Designing an antibody against an MmcQ/YjbR family protein

The target is an MmcQ/YjbR family DNA-binding protein from Bacillales, and the binder is an antibody Fv.

Target sequence: MEDILKEYCKSLLGATYDFQVDWNADRFHVGGKIFAMLSSNQNSQKYITLKCDPVESEELQEVYKGSIIPGYHMNKTHWITVYYESDLSVEFIQKLIGCSYELIFGKLTKRMQNNIRKMGEL

Starting antibody: VH: EVQLVESGGGLVQPGRSLRLSCTTSGFTFNDYFISWFRQAPGKGLEWVGFIRNKKNGGTAEYAAFVKGRFTISRDDSRSIAYLQMTSLKPEDTAVYYCSRVEPGENYFDYWGQGTLVTVSS VL: DILMTQTPLSLSVTPGQPASISCKSSQSIDPRRALHLFYWYLQKPGQSPQLLIYEISNRYSGVPERFSGSGSGTDFTLKIRRVEAEDVGVYYCMQLRRIRATFGQGTKVEIK

Modelled complex:
Amino acid sequence: MEDILKEYCKSLLGATYDFQVDWNADRFHVGGKIFAMLSSNQNSQKYITLKCDPVESEELQEVYKGSIIPGYHMNKTHWITVYYESDLSVEFIQKLIGCSYELIFGKLTKRMQNNIRKMGEL
Amino acid sequence: EVQLVESGGGLVQPGRSLRLSCTTSGFTFNDYFISWFRQAPGKGLEWVGFIRNKKNGGTAEYAAFVKGRFTISRDDSRSIAYLQMTSLKPEDTAVYYCSRVEPGENYFDYWGQGTLVTVSS
Amino acid sequence: DILMTQTPLSLSVTPGQPASISCKSSQSIDPRRALHLFYWYLQKPGQSPQLLIYEISNRYSGVPERFSGSGSGTDFTLKIRRVEAEDVGVYYCMQLRRIRATFGQGTKVEIK
């Protein structure tokens, strides 16, 4: 599943990738801002951390207790951590990635948004 | 083949109790939530409640009309979900369905055939 | 609670003609919300409900291309491009919030 999620993050328009050595984390950006981060906890449980609307973050954590938690080392109101080696479908996690991307994209300047949209005009 | 089969329906007097079973096969029960629905004769569909799998907390939620009268439970070792109904009223007369819910997909793709509960004096 | 209002409640259609069913939600449904979703179900005579359309516009596996869903905000539509005899039954819209479901009243579709 990890490779599927990474490929999905890379497929989003204007997405860029780096690796953060100190956190052992794969990071995905749009317009220079992180929208997804993949790593493992101390128990080798693999996770993805995503931006999320505060109300939806609370609902997701309540519905999927144990699989979705507040974002590690992040603002707990705006970020969630998803353990993707769980019974959650890949399609659902991809939807959450897409929501995170759209939240970050929406914070970019109009000029930057337009420049990124032009990348998809091939 | 994915299958859900409801059982335990019948005629019961108002104020009495009845337990319905949702016996499942053809999928890994422990990976799914189970939802209950009902349909009064000649009427539309109504959601009753659901129960999470253990991985997601194992807890149940109910529609407002239940008002503490119904309890949803599951036996993961037998792949069976239950709807325990108490203080039954004539308006609880319906065909009761169970359906599975894949966590994250959040749609009801497979349904049982239903079991009729008649609450009548 | 959220109310889901379907119109019409009954529809008689000549075979091969189009059909359209409207559903109005008392609350706006944002398709970008992961836990607030919109669906169409069909219950054929004597059968259990079957999923037709999930997340406003996506056909479930095995659903013919003549079915299409659309809409946004509070207003949603199911269209059948050319009605066939096998399409008879009761159609329900459904909203889902945190896995808590609310159905419309149903629309009975019959062949003339």

The site spans helices and loops, where the target's acidic E56, E59, E62, D87 and E91 lie alongside L60, V63, Y64 and K95. Numbering runs sequentially along each chain, without an antibody numbering scheme. Antibody residues are marked heavy-chain or light-chain, and unmarked residues belong to the target. Every structure and binding outcome here is a computed prediction, and none has been measured.

Each variant is made from, and compared with, the best design so far, called the parent.

1. Q: Heavy-chain K55 in CDR-H2 rests against D87, and heavy-chain P103 in CDR-H3 lies against Y64 and D87. Can I order heavy-chain K55R + P103Y without worrying about losing binding?

A: No, predicted binding drops, and the parent stays. The variant has no reliable placement on the target. Replacing a compact, rigid proline with tyrosine may disturb the loop, but either mutation could be responsible.

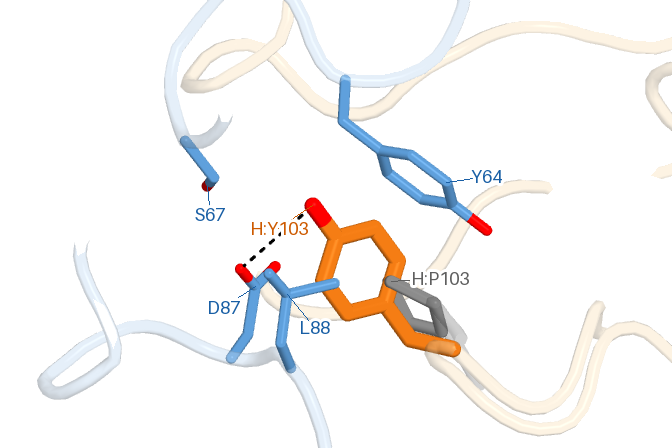
Heavy-chain P103Y near Y64, S67, D87 and L88, with the old side chain gray, the new one orange and target residues blue. Here and below, any dashes link polar atoms that lie close in one sampled model; a bond that most other predictions lack is treated as absent in the text.

2. Q: Heavy-chain F33 in CDR-H1 packs against Y64, and light-chain E55 in CDR-L2 forms a salt bridge with K95. Would heavy-chain F33Q + light-chain E55Q be a stronger or a weaker candidate?

A: Weaker, by prediction, so neither mutation is kept. The bound arrangement is too uncertain to read. Glutamine supplies neither an aromatic ring nor a negative charge, and either loss could matter.

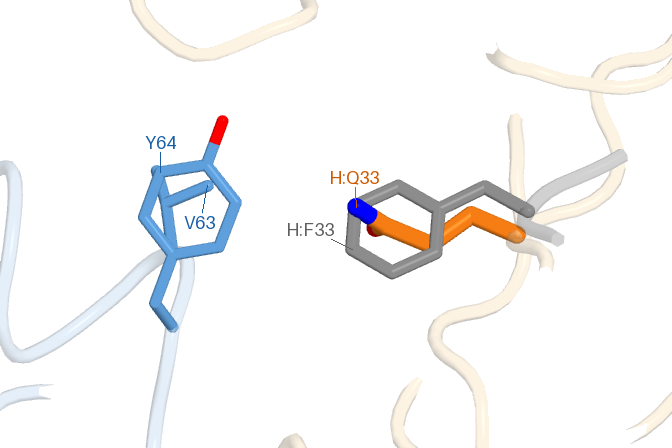
Heavy-chain F33Q beside target V63 and Y64.

3. Q: Heavy-chain G104 in CDR-H3 hydrogen-bonds through its backbone to Y64, as light-chain A34 in CDR-L1 does to E56. Should heavy-chain G104V + light-chain A34G be considered a gain-of-binding variant?

A: No, it is predicted to lose a great deal of binding, and the parent stands. No dependable complex emerges. Valine restricts a backbone and adds bulk, while glycine loosens it, so either might displace a backbone hydrogen bond.

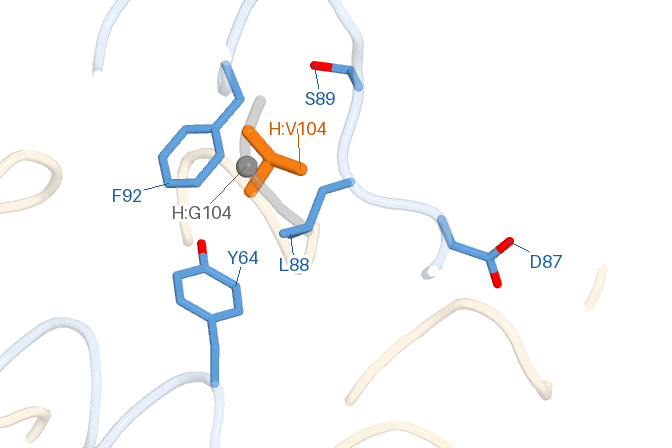
Heavy-chain G104V with target Y64, D87, L88, S89 and F92.

4. Q: In CDR-L1, light-chain L35 nestles against E59, L60 and Y64, while light-chain L37 only grazes K95. Does light-chain L35P + L37P make this a better binder?

A: No, a worse one in the prediction, and it is set aside. Its contacts cannot be assigned with confidence. Proline removes the backbone NH along with leucine's hydrophobic reach, so the pair may distort the loop.

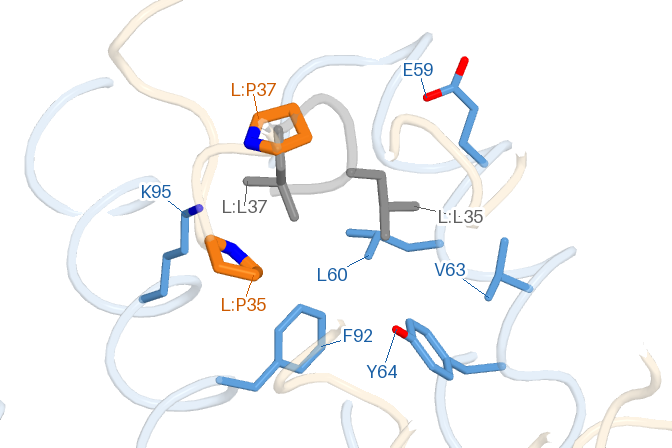
Light-chain L35P + L37P laid onto the parent's pose, near target E59, L60, Y64 and K95.

5. Q: Heavy-chain F33 lies against Y64, and the backbone of light-chain A34 bonds to E56. Can I order heavy-chain F33Y + light-chain A34R without risking binding?

A: No, predicted binding falls sharply, so the parent is unchanged. The antibody finds no convincing position. A long arginine may not fit where alanine sits close to the target, though the added tyrosine hydroxyl could also contribute.

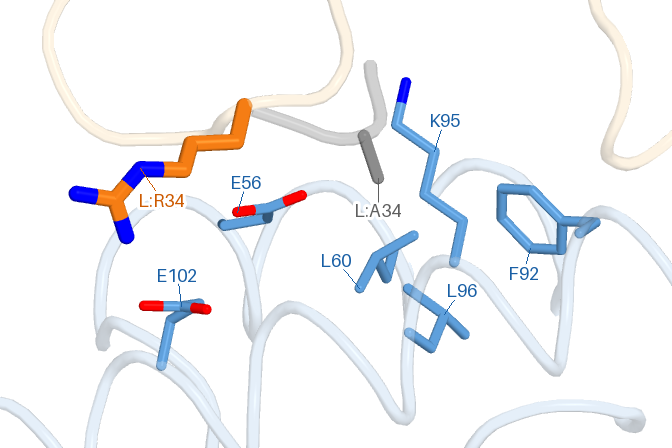
Light-chain A34R laid onto the parent's pose, near target E56, L60, F92, K95 and L96.

6. Q: Heavy-chain D31 in CDR-H1 sits against the like-charged D87. Heavy-chain E105 in CDR-H3 touches and hydrogen-bonds to S89, close to the like-charged E91. Would heavy-chain D31Y + E105R be a stronger or a weaker candidate?

A: Stronger, the prediction suggests, and it becomes the parent. Heavy-chain Y31 rests on D87, heavy-chain R105 forms a salt bridge with E91, and heavy-chain K55 gains contact with S86. Relief of repulsion from this acidic surface is the likely reason, although this variant alone cannot divide the credit.

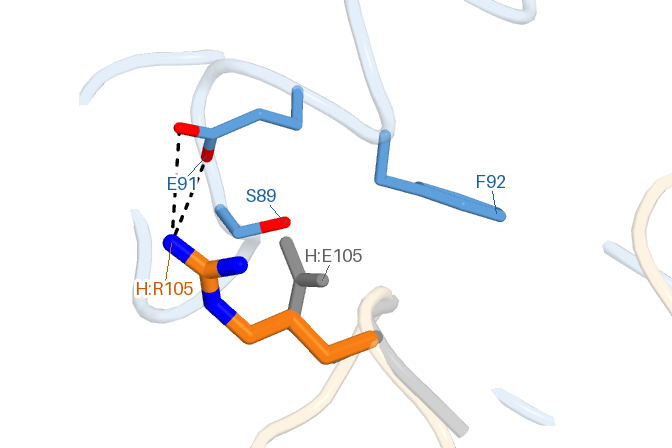
Heavy-chain E105R with target S89, E91 and F92.

7. Q: Light-chain R98 in CDR-L3 lies along E59 and V63 and forms a salt bridge with E62. Should light-chain R98Y be considered a gain-of-binding variant?

A: No, it loses predicted binding and is not kept. The tyrosine retains the packing and hydrogen-bonds to E59, and light-chain L35 reaches F92. However, the E62 bridge disappears, as does the one from light-chain R97 to E59. The ring's new contacts may not repay the lost charge pairing.

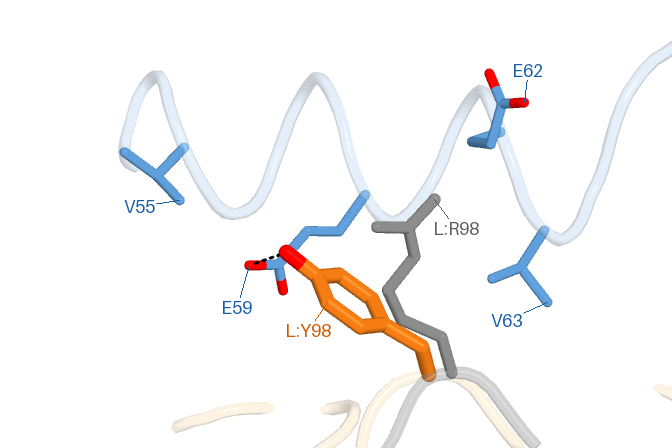
Light-chain R98Y with target V55, E59, E62 and V63.

8. Q: In the current parent's CDR-L1, light-chain R32 only brushes E56 and C99, and light-chain R33 skims E56 and K95. Does light-chain R32K + R33K make this a better binder?

A: No, predicted binding is about the same, and the parent stays. Light-chain K32 grazes C99, and light-chain K33 keeps the same faint contacts. Light-chain I99 gains contact with Y64, while light-chain E55 loses its bridge to K95. Swaps that preserve charge probably matter little while these side chains are so loosely engaged.

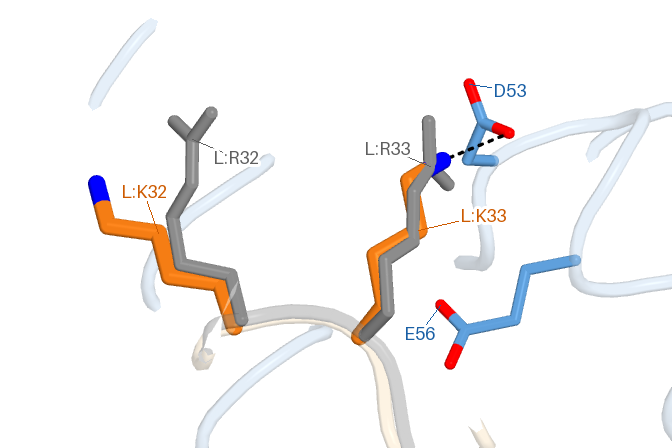
Light-chain R32K + R33K near target D53 and E56.

9. Q: Heavy-chain N56 in CDR-H2 touches Y64 and hydrogen-bonds to S67, and light-chain I99 in CDR-L3 rests on V63. Can I order heavy-chain N56Y + light-chain I99L without worrying about losing binding?

A: Yes, binding is expected to improve, and both mutations are carried forward. Heavy-chain Y56 spreads across Y64, S67, D87 and L88, light-chain L99 stays on V63, and light-chain R97 gains packing against E59. The tyrosine's broader coverage is a plausible cause, but neither mutation is tested alone.

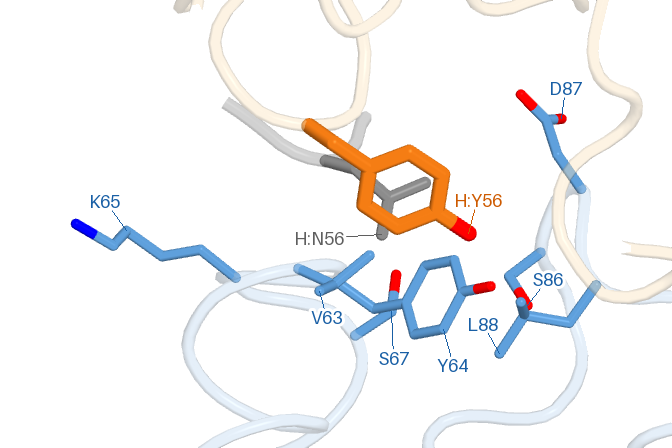
Heavy-chain N56Y among target Y64, S67, S86, D87 and L88.

10. Q: In this new parent, light-chain R32 lightly touches E56, C99 and E102, while light-chain R33 bridges to D53 and lies against E56. Would light-chain R32K + R33K be a stronger or a weaker candidate here?

A: Weaker, as modelled, so the arginines remain. Light-chain K32 packs against E102, light-chain K33 keeps the D53 and E56 contacts, and light-chain R97 loses its packing against E59. These small shifts do not clearly explain the drop, but the same mutations can evidently fare differently in different parents.

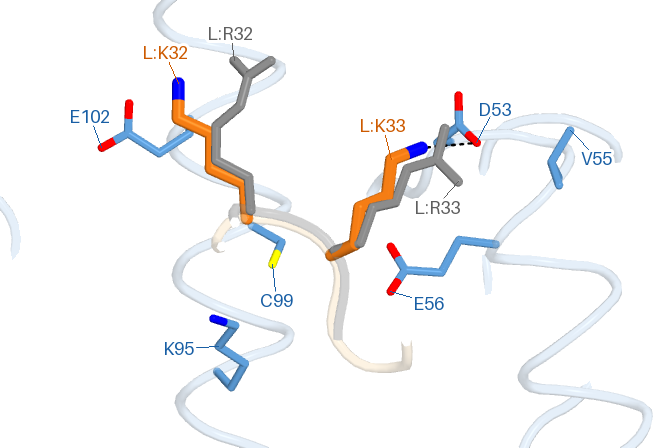
Light-chain R32K + R33K with target D53, E56, C99 and E102.

11. Q: In CDR-L3, light-chain R97 and light-chain R98 both lean on E59, forming salt bridges with E59 and E62 respectively. Should light-chain R97K + R98Y be considered a gain-of-binding variant?

A: No, the predicted loss is large, and the parent stands. Light-chain K97 makes no lasting contact, and light-chain Y98 lies against E56 and E59. Heavy-chain F33 leaves Y64 and heavy-chain N53 loses its hydrogen bond to D87. Heavy-chain K55 trades S86 for a bridge to D87, and light-chain L35 meets Y64. Losing this loop's charge pairing may shift the whole interface.

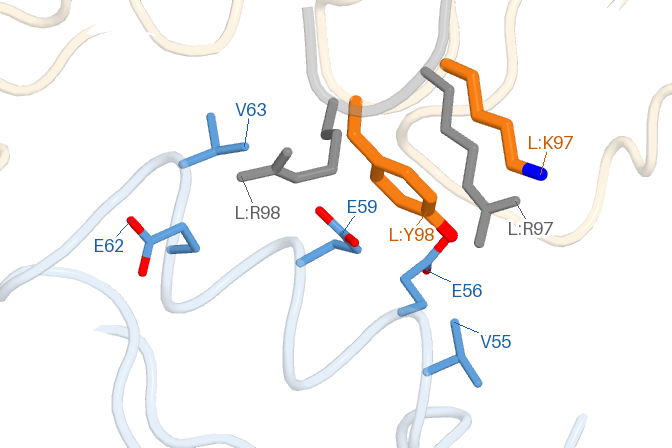
Light-chain R97K + R98Y with target E56, E59, E62 and V63.

12. Q: Heavy-chain Y31 now makes only glancing contact with D87. Does the reversion heavy-chain Y31D make this a better binder?

A: No, it is predicted to be much the same, and tyrosine stays. The aspartate again puts like charge near D87. Heavy-chain N53 loses its bond to D87, heavy-chain K55 leaves S86, and light-chain R97 loses packing against E59. That this costs so little suggests heavy-chain E105R supplies most of the gain in variant 6.

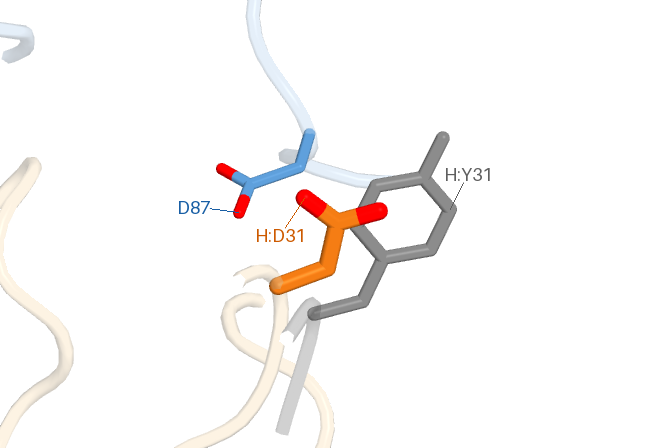
Heavy-chain Y31D beside target D87.

13. Q: Heavy-chain Y31 grazes D87, while light-chain R98 lies against E59 and bridges to E62. Can I order heavy-chain Y31R + light-chain R98L without losing binding?

A: Yes, predicted binding holds about steady, though the parent is retained. Heavy-chain R31 forms a salt bridge with D87, and light-chain L98 packs against E59 and V63. Heavy-chain P103 gains a backbone bond to S89, and light-chain L35 exchanges its E56 bond for contact with V63 and Y64. The CDR-L3 bridges to E59 and E62 vanish, so gains elsewhere may offset their loss.

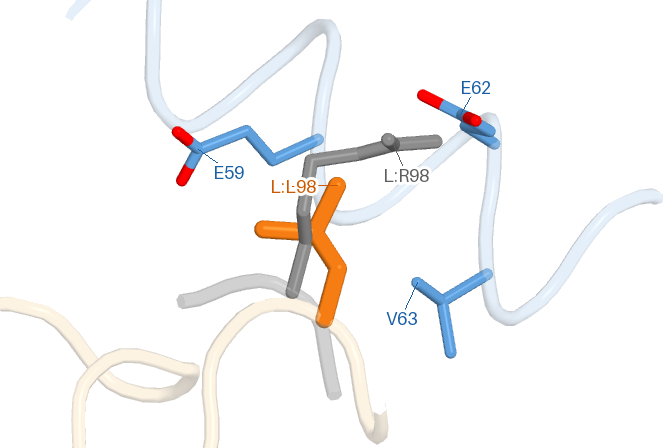
Light-chain R98L with target E59, E62 and V63.

14. Q: Light-chain F38 in CDR-L1 has no persistent contact with the target. Would light-chain F38L be a stronger or a weaker candidate?

A: Much stronger, by prediction, and it becomes the parent. The leucine makes no lasting contact either, but its neighbours change partners. Light-chain R33 gains V55, light-chain A34 trades F92 for L96, light-chain L35 leaves E59 and L60, and light-chain D30 approaches the like-charged D53. The effect is probably indirect, with the smaller side chain letting the loop settle differently.

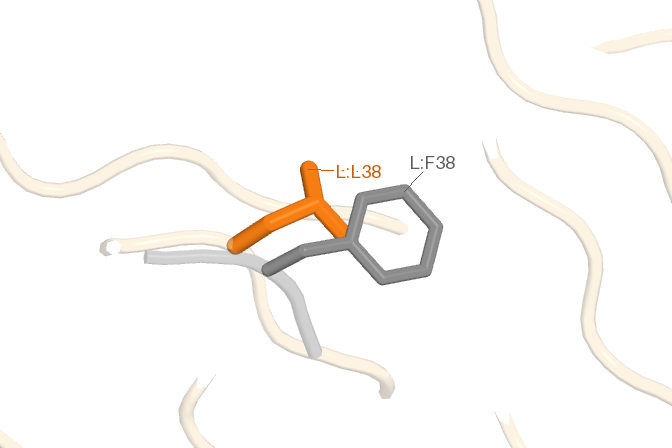
Light-chain F38L, with no target residue close enough to be drawn.

The best design overall carries heavy-chain D31Y + N56Y + E105R and light-chain F38L + I99L. It is predicted to bind far better than the starting antibody, with a confidently modelled interface.

Final antibody: VH: EVQLVESGGGLVQPGRSLRLSCTTSGFTFNYYFISWFRQAPGKGLEWVGFIRNKKYGGTAEYAAFVKGRFTISRDDSRSIAYLQMTSLKPEDTAVYYCSRVEPGRNYFDYWGQGTLVTVSS VL: DILMTQTPLSLSVTPGQPASISCKSSQSIDPRRALHLLYWYLQKPGQSPQLLIYEISNRYSGVPERFSGSGSGTDFTLKIRRVEAEDVGVYYCMQLRRLRATFGQGTKVEIK

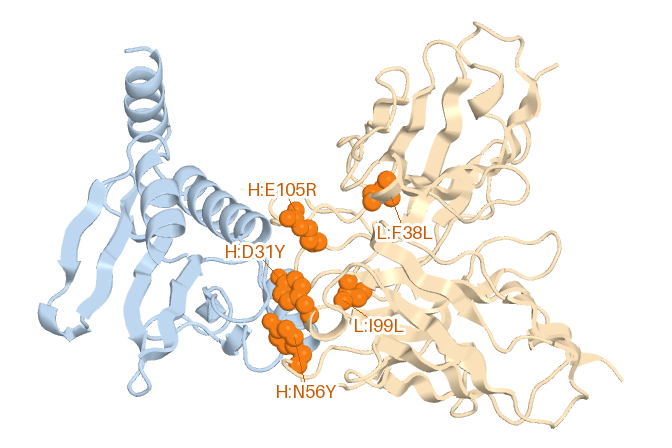
The final complex, with the target pale blue, the antibody pale orange and side chains that differ from the start as orange spheres.

The predictions favor positive side chains facing this target's acidic residues: heavy-chain R105 at E91, light-chain R33 at D53, light-chain R97 at E59 and light-chain R98 at E62. Light-chain E55 supplies the opposite pairing at K95. Around Y64 they favor aromatic heavy-chain F33 and heavy-chain Y56, with hydrogen bonds from heavy-chain N106 and the backbone of heavy-chain G104. Aliphatic light-chain L99 covers V63.

In CDR-L1, the favored arrangement has small light-chain A34 against K95, L96 and C99, hydrophobic light-chain L35 against F92 and K95, and leucine in place of phenylalanine at light-chain position 38. Heavy-chain position 31 appears tolerant.

The predictions argue against tyrosine at light-chain position 98. On the weaker evidence of paired mutations, they also discourage an acid facing E91, lysine in place of well-engaged arginines, new prolines in CDR-L1, extra bulk at heavy-chain positions 103 and 104, and replacing heavy-chain F33 or light-chain A34.